# Substitutions in a nanobody against a Persephonella acetyltransferase

The surface covered by this nanobody consisted mostly of beta strands and neighboring loops, with exposed aromatic side chains lying among charged ones. It belongs to the [ribosomal protein bS18]-alanine N-acetyltransferase from Persephonella.

Target sequence: MKIKKKDLRIADFRQEYLPQVEEILKENFQYPWSSQKILSSNSFSVKKVVIYENKILGFFSGEIIFSEGSITMIAVKKEFQNKGIGSFIMDWFIKLTKEKGVKDIWLEVSEKNKKAIRFYEKLGFIVENVRKNYYRDGSDALIMRLPVNAW

Starting nanobody: EVQLVESGGRLVRTGGSLRLSCAASGFTSSPYAMGWFRQAPGKEREVVAAIFLSDDSTWHADSVKGRFTISRDNAKNTVYLQMNSLKPEDTAVYYCAAKLQPGAFLLRWDYWGQGTQVTVSS

Predicted starting complex, target first:
């Protein structure tokens, strides 16, 4: 199925989307988030889905507090990867952070996830720190930052 | 050794006021942020307020905005939470926490106090 970018839209996460989001996370991660973690929220949470023709193709979870933004989960349905959906979500979040006066976006990614690392580097993220043996599989976490404040 | 020691939690009536204190010691360098969290019985711990030590910017959860104010005394390494117009739903153990470095805000707070109980009666 061909994706027309103009027909993608970002919508708030809702409990009715939970089964589709769970499926997306299970196909992408060895240790997917629990239903409770997908559902949990607080006043600085940003949880969204990407919708195409009434189907959930992606899930985003992030945070905005003060001048700091962060990405805690981004996943795209496997059959629709490499079709610009991840970039669509990221462009939207970067725009939101600029509107909110955020200076930096932070994320953590496994050193083994080379595809994700390349994706973030193309967006301008740089590695700022490394946490040894951070993940269950013993891999290190790369702590990456994207400056978003234009001076 | 880093220590965070909360004080000031007690029983108060609805509509009352209370000030919590967090005495911080043992830091070799200034943390990135200090914050107040709370946990009611059977609920997940939630962030209530935070202060960023580089510029004293503050943030408050919507549930407490206008009622609670985080502040600090620069000279005494003490962080405060002024709590006004208290409601029964504010009943919780309140924790002081310190975050050494920026990053995923809720996922990495490096030091925690033991907590102080706040109980708001009807």
């Amino acid at each position: 199925m061909k994706i027309k970018k103009k027909d993608l839209r970002i919508a708030d996460f809702r409990q009715e989307y939970l089964p589709q989001v769970e499926e997306i996370l299970k196909e992408n991660f060895q240790y997917p988030w629990s239903s409770q973690k997908i559902l949990s929220s607080n006043s600085f949470s940003v949880k969204k889905v990407v919708i195409y023709e009434n189907k959930i193709l992606g899930f985003f979870s992030g945070e905005i507090i003060f001048s700091e933004g962060s990405i805690t989960m981004i996943a795209v349905k496997k059959e629709f990867q490499n079709k610009g959906i991840g970039s669509f979500i990221m462009d939207w979040f970067i725009k939101l952070t600029k509107e909110k006066g955020v200076k930096d976006i932070w994320l953590e990614v496994s050193e083994k996830n080379k595809k994700a690392i390349r994706f973030y580097e193309k967006l301008g993220f740089i590695v700022e720190n490394v946490r040894k043996n951070y993940y269950r599989d013993g891999s290190d976490a790369l702590i990456m930052r994207l400056p978003v404040n234009a001076w | 050794e880093v220590q965070l020691v909360e004080s000031g939690g007690r029983l108060v009536r609805t509509g009352g006021s209370l000030r919590l204190s967090c005495a911080a010691s043992g830091f070799t360098s200034s943390p990135y942020a200090m914050g107040w969290f709370r946990q009611a019985p059977g609920k997940e711990r939630e962030v209530v307020a935070a202060i960023f030590l580089s510029d004293d910017s503050t943030w408050h959860a919507d549930s407490v905005k206008g009622r609670f104010t985080i502040s600090r005394d620069n000279a005494k390494n003490t962080v405060y939470l002024q709590m006004n117009s208290l409601k029964p739903e504010d009943t919780a153990v309140y924790y002081c926490a310190a975050k050494l470095q920026p990053g995923a805000f809720l996922l990495r707070w490096d030091y925690w106090g033991q907590g102080t109980q706040v109980t708001v009666s009807s």

Residues are numbered sequentially along each chain, without an antibody numbering scheme. All structures and binding effects here were predicted by computation, and none was measured experimentally.

At the start, the binder's CDR2 lay against target Phe44, Ile65 and Phe66, while CDR3 reached from that patch across target Glu63 to Trp106 and Arg131. Each step was compared with the working design, meaning the best variant up to that point.

## Step 1: T58E

T58E, in CDR2, was predicted to be neutral. Threonine and glutamate both only grazed target Phe66. Binder Arg108 gained a salt bridge to target Glu108 and a hydrogen bond to target Tyr134, but these brought no net advantage, and Thr58 stayed.

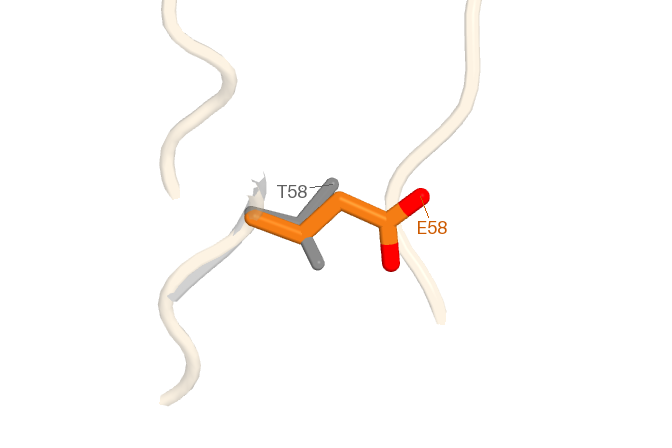
T58E, with the old side chain gray and the new one orange; target residues, blue in other close-ups, are too distant to appear. These views use one predicted model apiece and draw its polar contacts as dashes; the description keeps to bonds found in a majority of the models.

## Step 2: P102E

The CDR3 substitution P102E was predicted to diminish binding. Proline had rested against target Trp106, whereas the glutamate variant could not be placed reliably. Trading a rigid, nonpolar ring for a flexible acid probably suited that aromatic neighbor poorly.

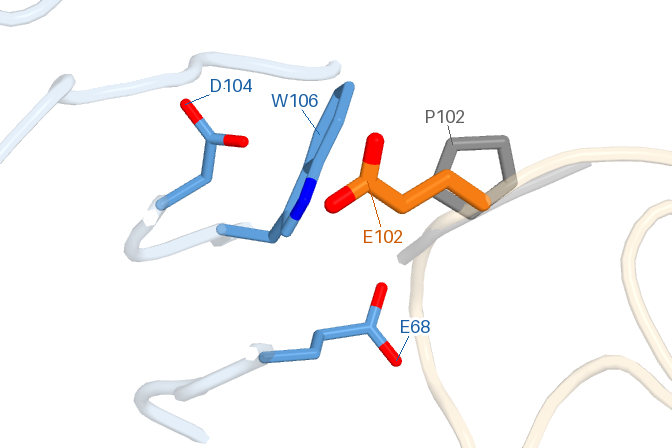
P102E superimposed on the earlier pose, with target Glu68, Asp104 and Trp106.

## Step 3: L106R

With L106R in CDR3, the nanobody was expected to be a weaker binder. Leucine had lain against target Phe44 and Glu63. Arginine might seem a natural partner for that glutamate, but no dependable pose emerged, perhaps because the long side chain lacked room.

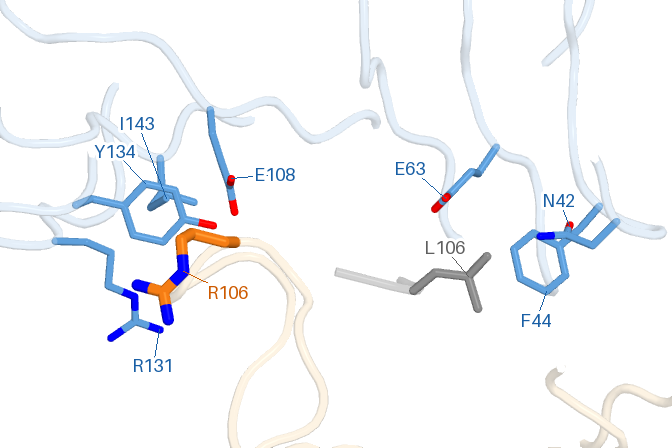
L106R overlaid on the earlier pose, with target residues including Phe44, Glu63 and Arg131.

## Step 4: L106Y

L106Y was also predicted to be deleterious. The variant had no well-defined placement, so it was unclear what became of leucine's contacts with target Phe44 and Glu63. Tyrosine and arginine differ chemically but are both large, which suggested a limit on size.

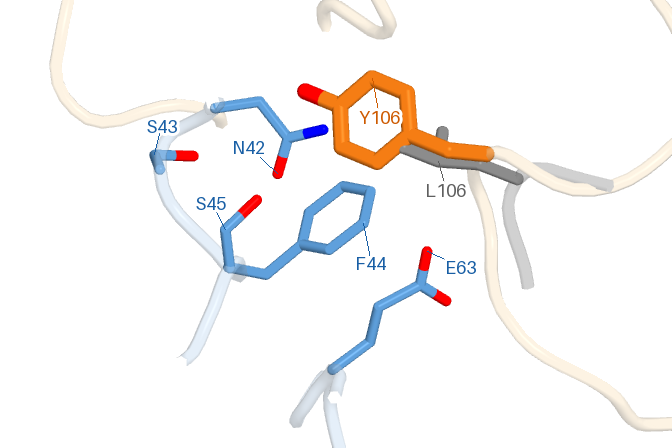
L106Y set onto the earlier pose, near target Asn42, Phe44 and Glu63.

## Step 5: A104G and R108N

Together, A104G and R108N in CDR3 were predicted to leave binding about the same. Position 104 touched the target only lightly in either form. Asn108 kept the contact with target Arg131 while removing a pairing of positive charges, and target Glu68 exchanged its hydrogen bond to the binder's Gly103 backbone for one to binder Tyr32. Glycine's flexibility may have offset any electrostatic relief. Neither substitution was kept.

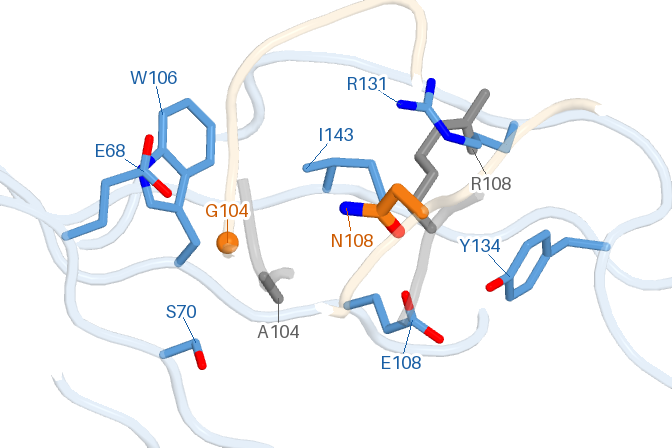
A104G and R108N, the old binder overlaid on the new pose, with target Glu68, Trp106 and Arg131.

## Step 6: L106S

L106S was predicted to boost binding greatly. Where leucine had simply pressed against target Phe44 and Glu63, serine hydrogen-bonded to Glu63 through both its side chain and its backbone. A small hydroxyl group plausibly suited this carboxylate better than leucine, arginine or tyrosine had.

Nearby, the binder's Ala104 backbone gained a hydrogen bond to target Ser70, while binder Gly103 lost its bond to target Glu68 and binder Arg108 came off target Arg131. Ser106 entered the working design.

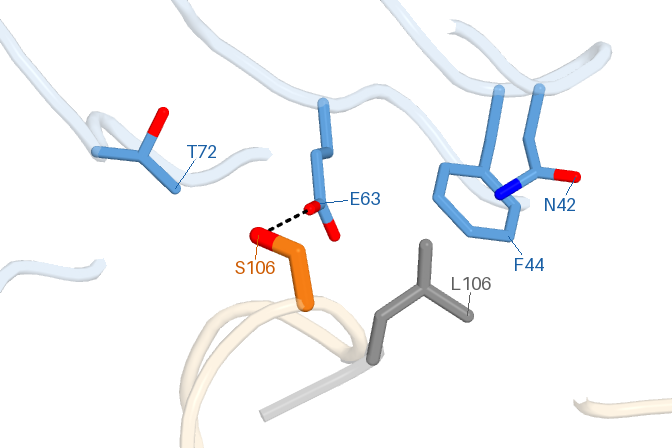
L106S with target Asn42, Phe44, Glu63 and Thr72.

## Step 7: S57F and R108F

The combination of S57F in CDR2 and R108F in CDR3 was predicted to be neutral. Phe57 met target Phe66 as serine had, and binder Asp55 joined it there. Phe108 retained arginine's contact with target Tyr134 and added one with target Arg131. The extra aromatic surface gave no apparent return, so the pair was dropped.

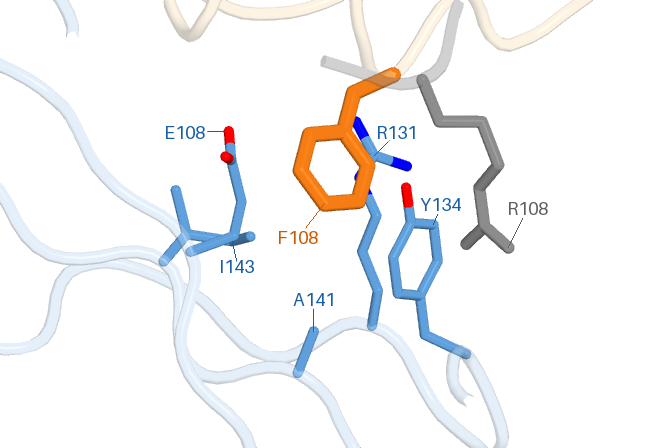
R108F, the old binder superimposed on the new pose, with target Glu108, Arg131 and Tyr134.

## Step 8: F105S and S106K

F105S with S106K, both in CDR3, was predicted to destabilize the complex severely. Phe105 had lain against target Phe44 and Ile65, and both original residues had hydrogen-bonded to target Glu63. No reliable pose remained. Losing the ring and lengthening residue 106 could each have hurt, but their effects were not separated.

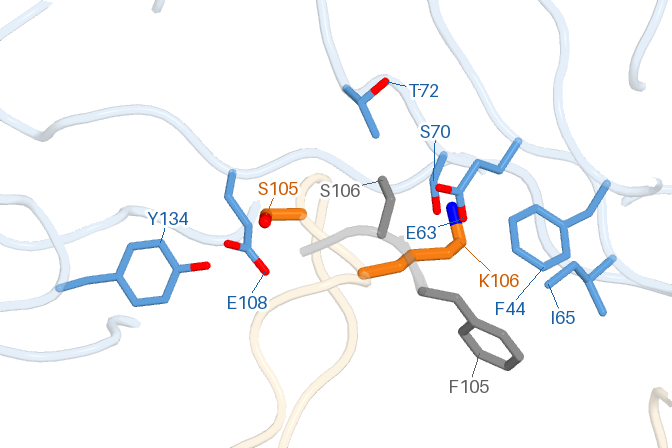
F105S and S106K on the earlier pose, with target residues including Phe44, Glu63 and Ile65.

## Step 9: G103A

The CDR3 variant G103A was predicted to bind more weakly. Glycine had only brushed target Ser70 and Trp106, and alanine added just a faint touch on target Glu108. However, the hydrogen bond from the binder's Ala104 backbone to target Ser70 disappeared. Glycine may have allowed a loop shape that even one methyl group disturbed.

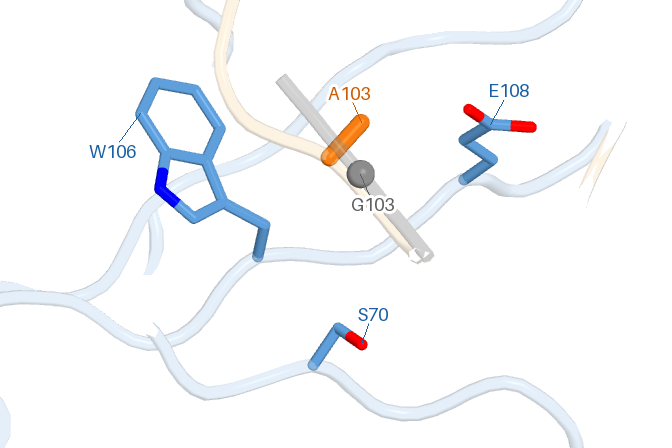
G103A beside target Ser70, Trp106 and Glu108.

## Step 10: F105Y and S106R

Pairing F105Y with S106R was predicted to be strongly deleterious. The working design had set Phe105 on the target's hydrophobic patch and Ser106 on target Glu63, but this variant could not be positioned with confidence. Arginine had already fared poorly at 106, so the loss could not be assigned to tyrosine alone.

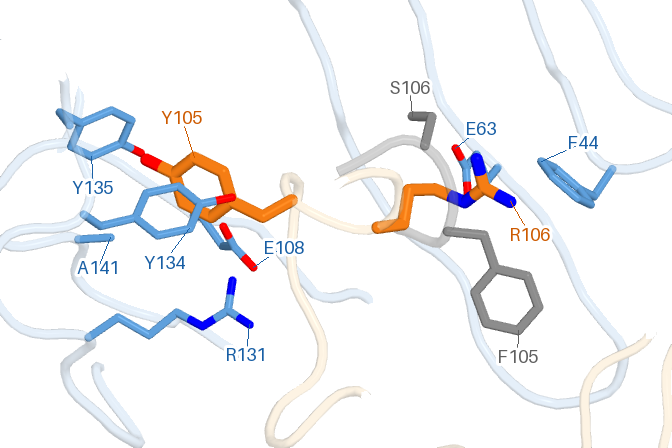
F105Y and S106R overlaid on the earlier pose, with target Phe44, Glu63, Glu108 and Tyr134.

## Step 11: P102L and R108I

A nanobody carrying P102L and R108I was expected to be a far weaker binder. Pro102 had contacted target Trp106 and Arg108 had contacted target Tyr134, while their replacements yielded no trustworthy pose. Proline's loss was the likelier cause, given step 2 and the neutral pairs involving position 108, although neither substitution was tested alone.

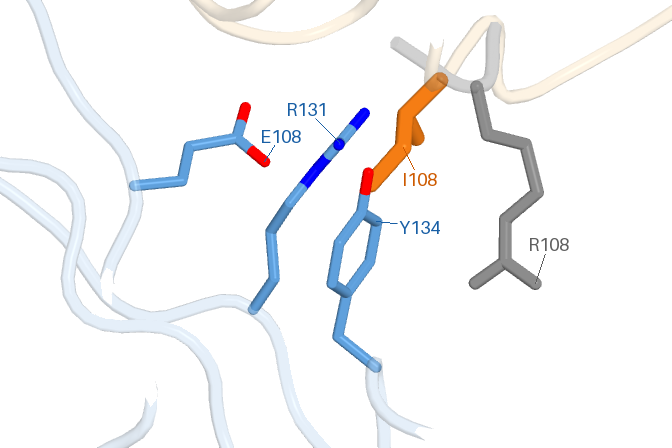
R108I placed on the earlier pose, with target Glu108, Arg131 and Tyr134.

## Step 12: F52L and W59Y

In CDR2, F52L and W59Y were together predicted to stabilize the complex substantially. Leu52 kept phenylalanine's contact with target Phe66 but gave up Ile65. Tyr59 retained target Phe44 and Ile65, added Phe66, and hydrogen-bonded to target Asn42 instead of Ser43. Binder Phe105 also reached target Phe66.

The smaller side chains may have let both loops settle more closely around the patch. Both substitutions were carried forward, with the credit belonging to the pair.

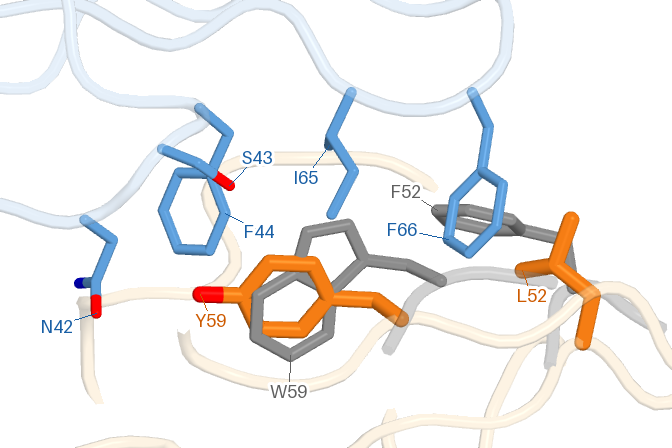
F52L and W59Y with target Asn42, Ser43, Phe44, Ile65 and Phe66.

## Step 13: S57I

S57I was predicted to have little effect on binding. Isoleucine leaned on target Phe66 just as serine had. As in step 7, a more hydrophobic residue here seemed to offer nothing extra, and Ser57 remained.

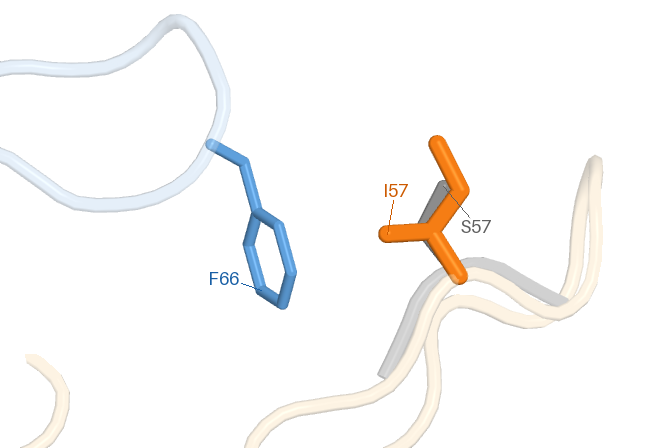
S57I next to target Phe66.

## Step 14: Y59W and Q101M

Y59W in CDR2, combined with Q101M in CDR3, was predicted to be beneficial. The restored tryptophan covered target Asn42, Phe44, Ile65 and Phe66, and its hydrogen bond went to Ser43 in place of tyrosine's to Asn42. Met101 replaced glutamine's hydrogen bond to target Asn129 with packing, kept target Ile143 and gained target Trp106. Binder Ser106 also came against target Phe44.

Methionine's flexible, nonpolar chain plausibly suited its tryptophan and isoleucine neighbors, but its contribution was not isolated. Both substitutions joined the working design.

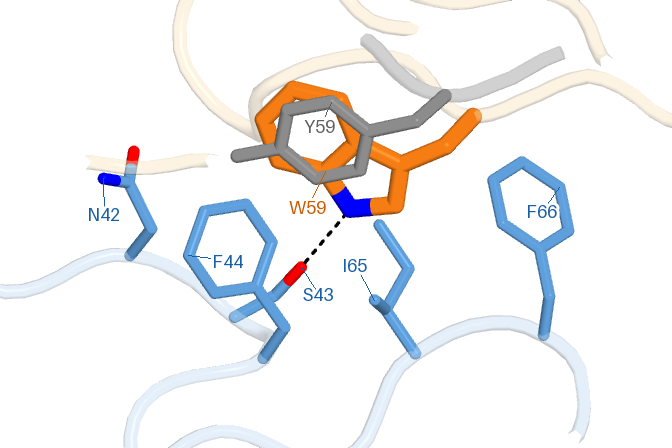
Y59W among target Asn42, Ser43, Phe44, Ile65 and Phe66.

## Step 15: F105Y and D110K

The CDR3 pair F105Y and D110K was predicted to diminish binding sharply. The pose shifted, and Tyr105 only skimmed target Glu108, losing phenylalanine's hydrophobic contacts and backbone bond to target Glu63. Lys110 put a positive charge near target Arg131, where aspartate had formed a salt bridge. Binder Trp59 also lost target Asn42 and Ser43. The added hydroxyl, the charge reversal or both could have been responsible.

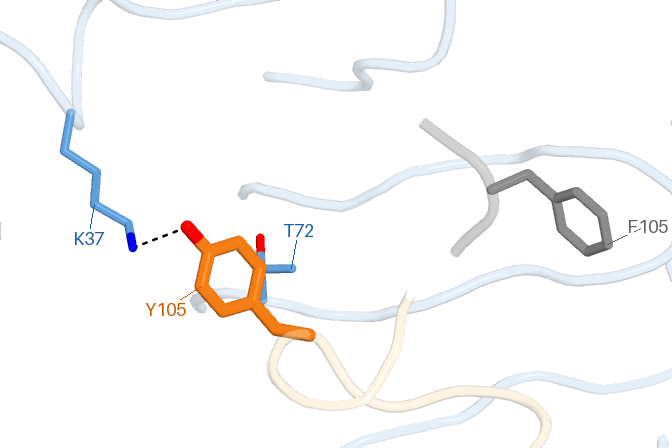
F105Y, the old binder overlaid on the new pose, with target Lys37 and Thr72.

## Step 16: D110Y

With D110Y alone, the nanobody was predicted to bind more weakly. Tyrosine found no lasting contact to replace the salt bridge with target Arg131. Binder Lys99 no longer sat near that like-charged arginine, but this apparently did not make up for the lost ion pair.

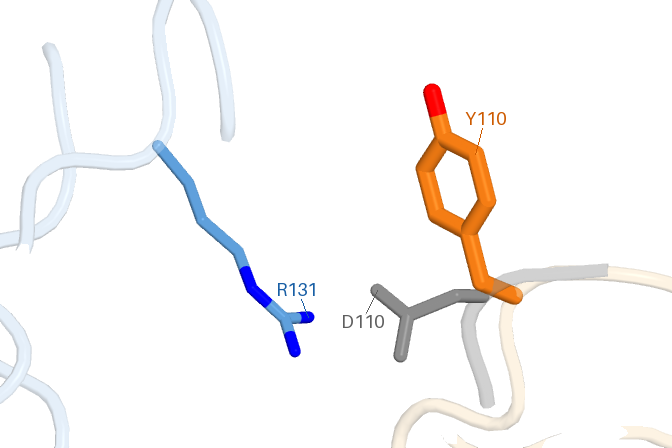
D110Y with target Arg131.

## Step 17: S57H

S57H was predicted to be highly deleterious. Histidine did not maintain serine's contact with target Phe66, and the binder shifted. Its Leu52 left target Phe66, Trp59 left target Asn42, and framework Glu44 left target Gln36, although CDR3 gained some contacts. Since phenylalanine and isoleucine had been tolerated, size alone was an unlikely cause, and the contacts did not explain why histidine differed.

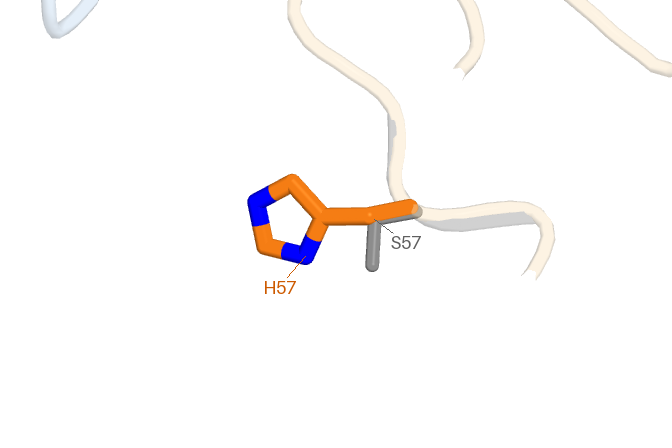
S57H, the old binder superimposed on the new pose, with no target residue near enough to draw.

## Step 18: W59V

W59V was predicted to destabilize the complex. Valine still touched target Phe44, Ile65 and Phe66 but lost the Asn42 contact and the Ser43 hydrogen bond. Some CDR3 packing also went, including Met101 against target Trp106, and new contacts from binder Tyr32, Glu44 and Val47 did not compensate. Valine probably lacked the reach and polar group that tryptophan and tyrosine offered.

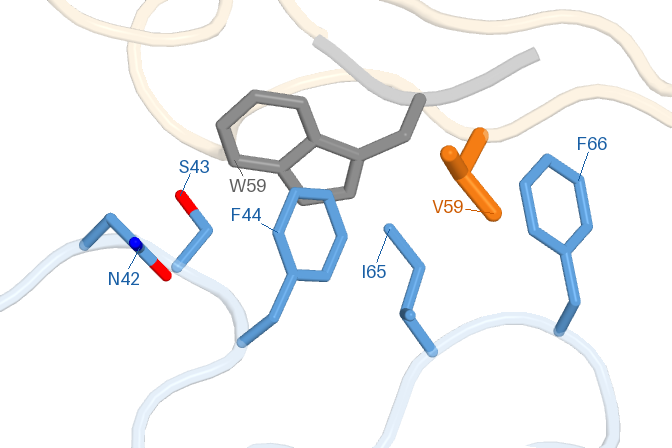
W59V against target Asn42, Ser43, Phe44, Ile65 and Phe66.

## The resulting design: F52L, Q101M and L106S

The working design from step 14 ranked best overall and was predicted to bind far more tightly than the starting nanobody. It carried F52L, Q101M and L106S, with position 59 back at tryptophan, and its interface was modelled with confidence.

Final sequence: EVQLVESGGRLVRTGGSLRLSCAASGFTSSPYAMGWFRQAPGKEREVVAAILLSDDSTWHADSVKGRFTISRDNAKNTVYLQMNSLKPEDTAVYYCAAKLMPGAFSLRWDYWGQGTQVTVSS

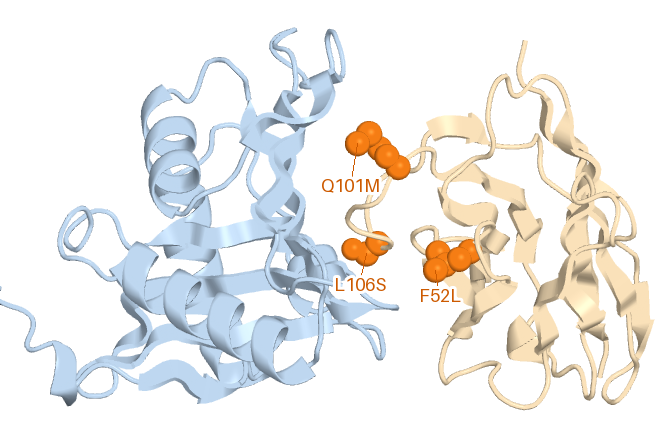
The whole final complex, with the target pale blue, the binder pale orange and side chains that differ from the start as orange spheres.

## What this target wants from a binder

The predictions favored hydrophobic cover over target Phe44, Ile65 and Phe66, supplied by binder Val47, Leu52, Trp59 and Phe105. Position 59 did best with an aromatic residue able to hydrogen-bond at the patch's rim. Beside it, target Glu63 was best served by a small hydrogen-bond donor at binder position 106, where serine gave the clearest gain from a single substitution.

Around target Trp106, the favored arrangement had Met101 and Pro102 for packing and Gly103 probably for loop shape. An acidic residue at binder position 110 complemented target Arg131. Binder positions 58 and 108 accepted some changes without benefit, as did 57, apart from histidine.

The predictions argued against bulky residues at binder position 106, valine at 59, and replacing Pro102, Gly103 or Asp110. They also favored keeping Phe105, although it was only ever changed alongside another residue.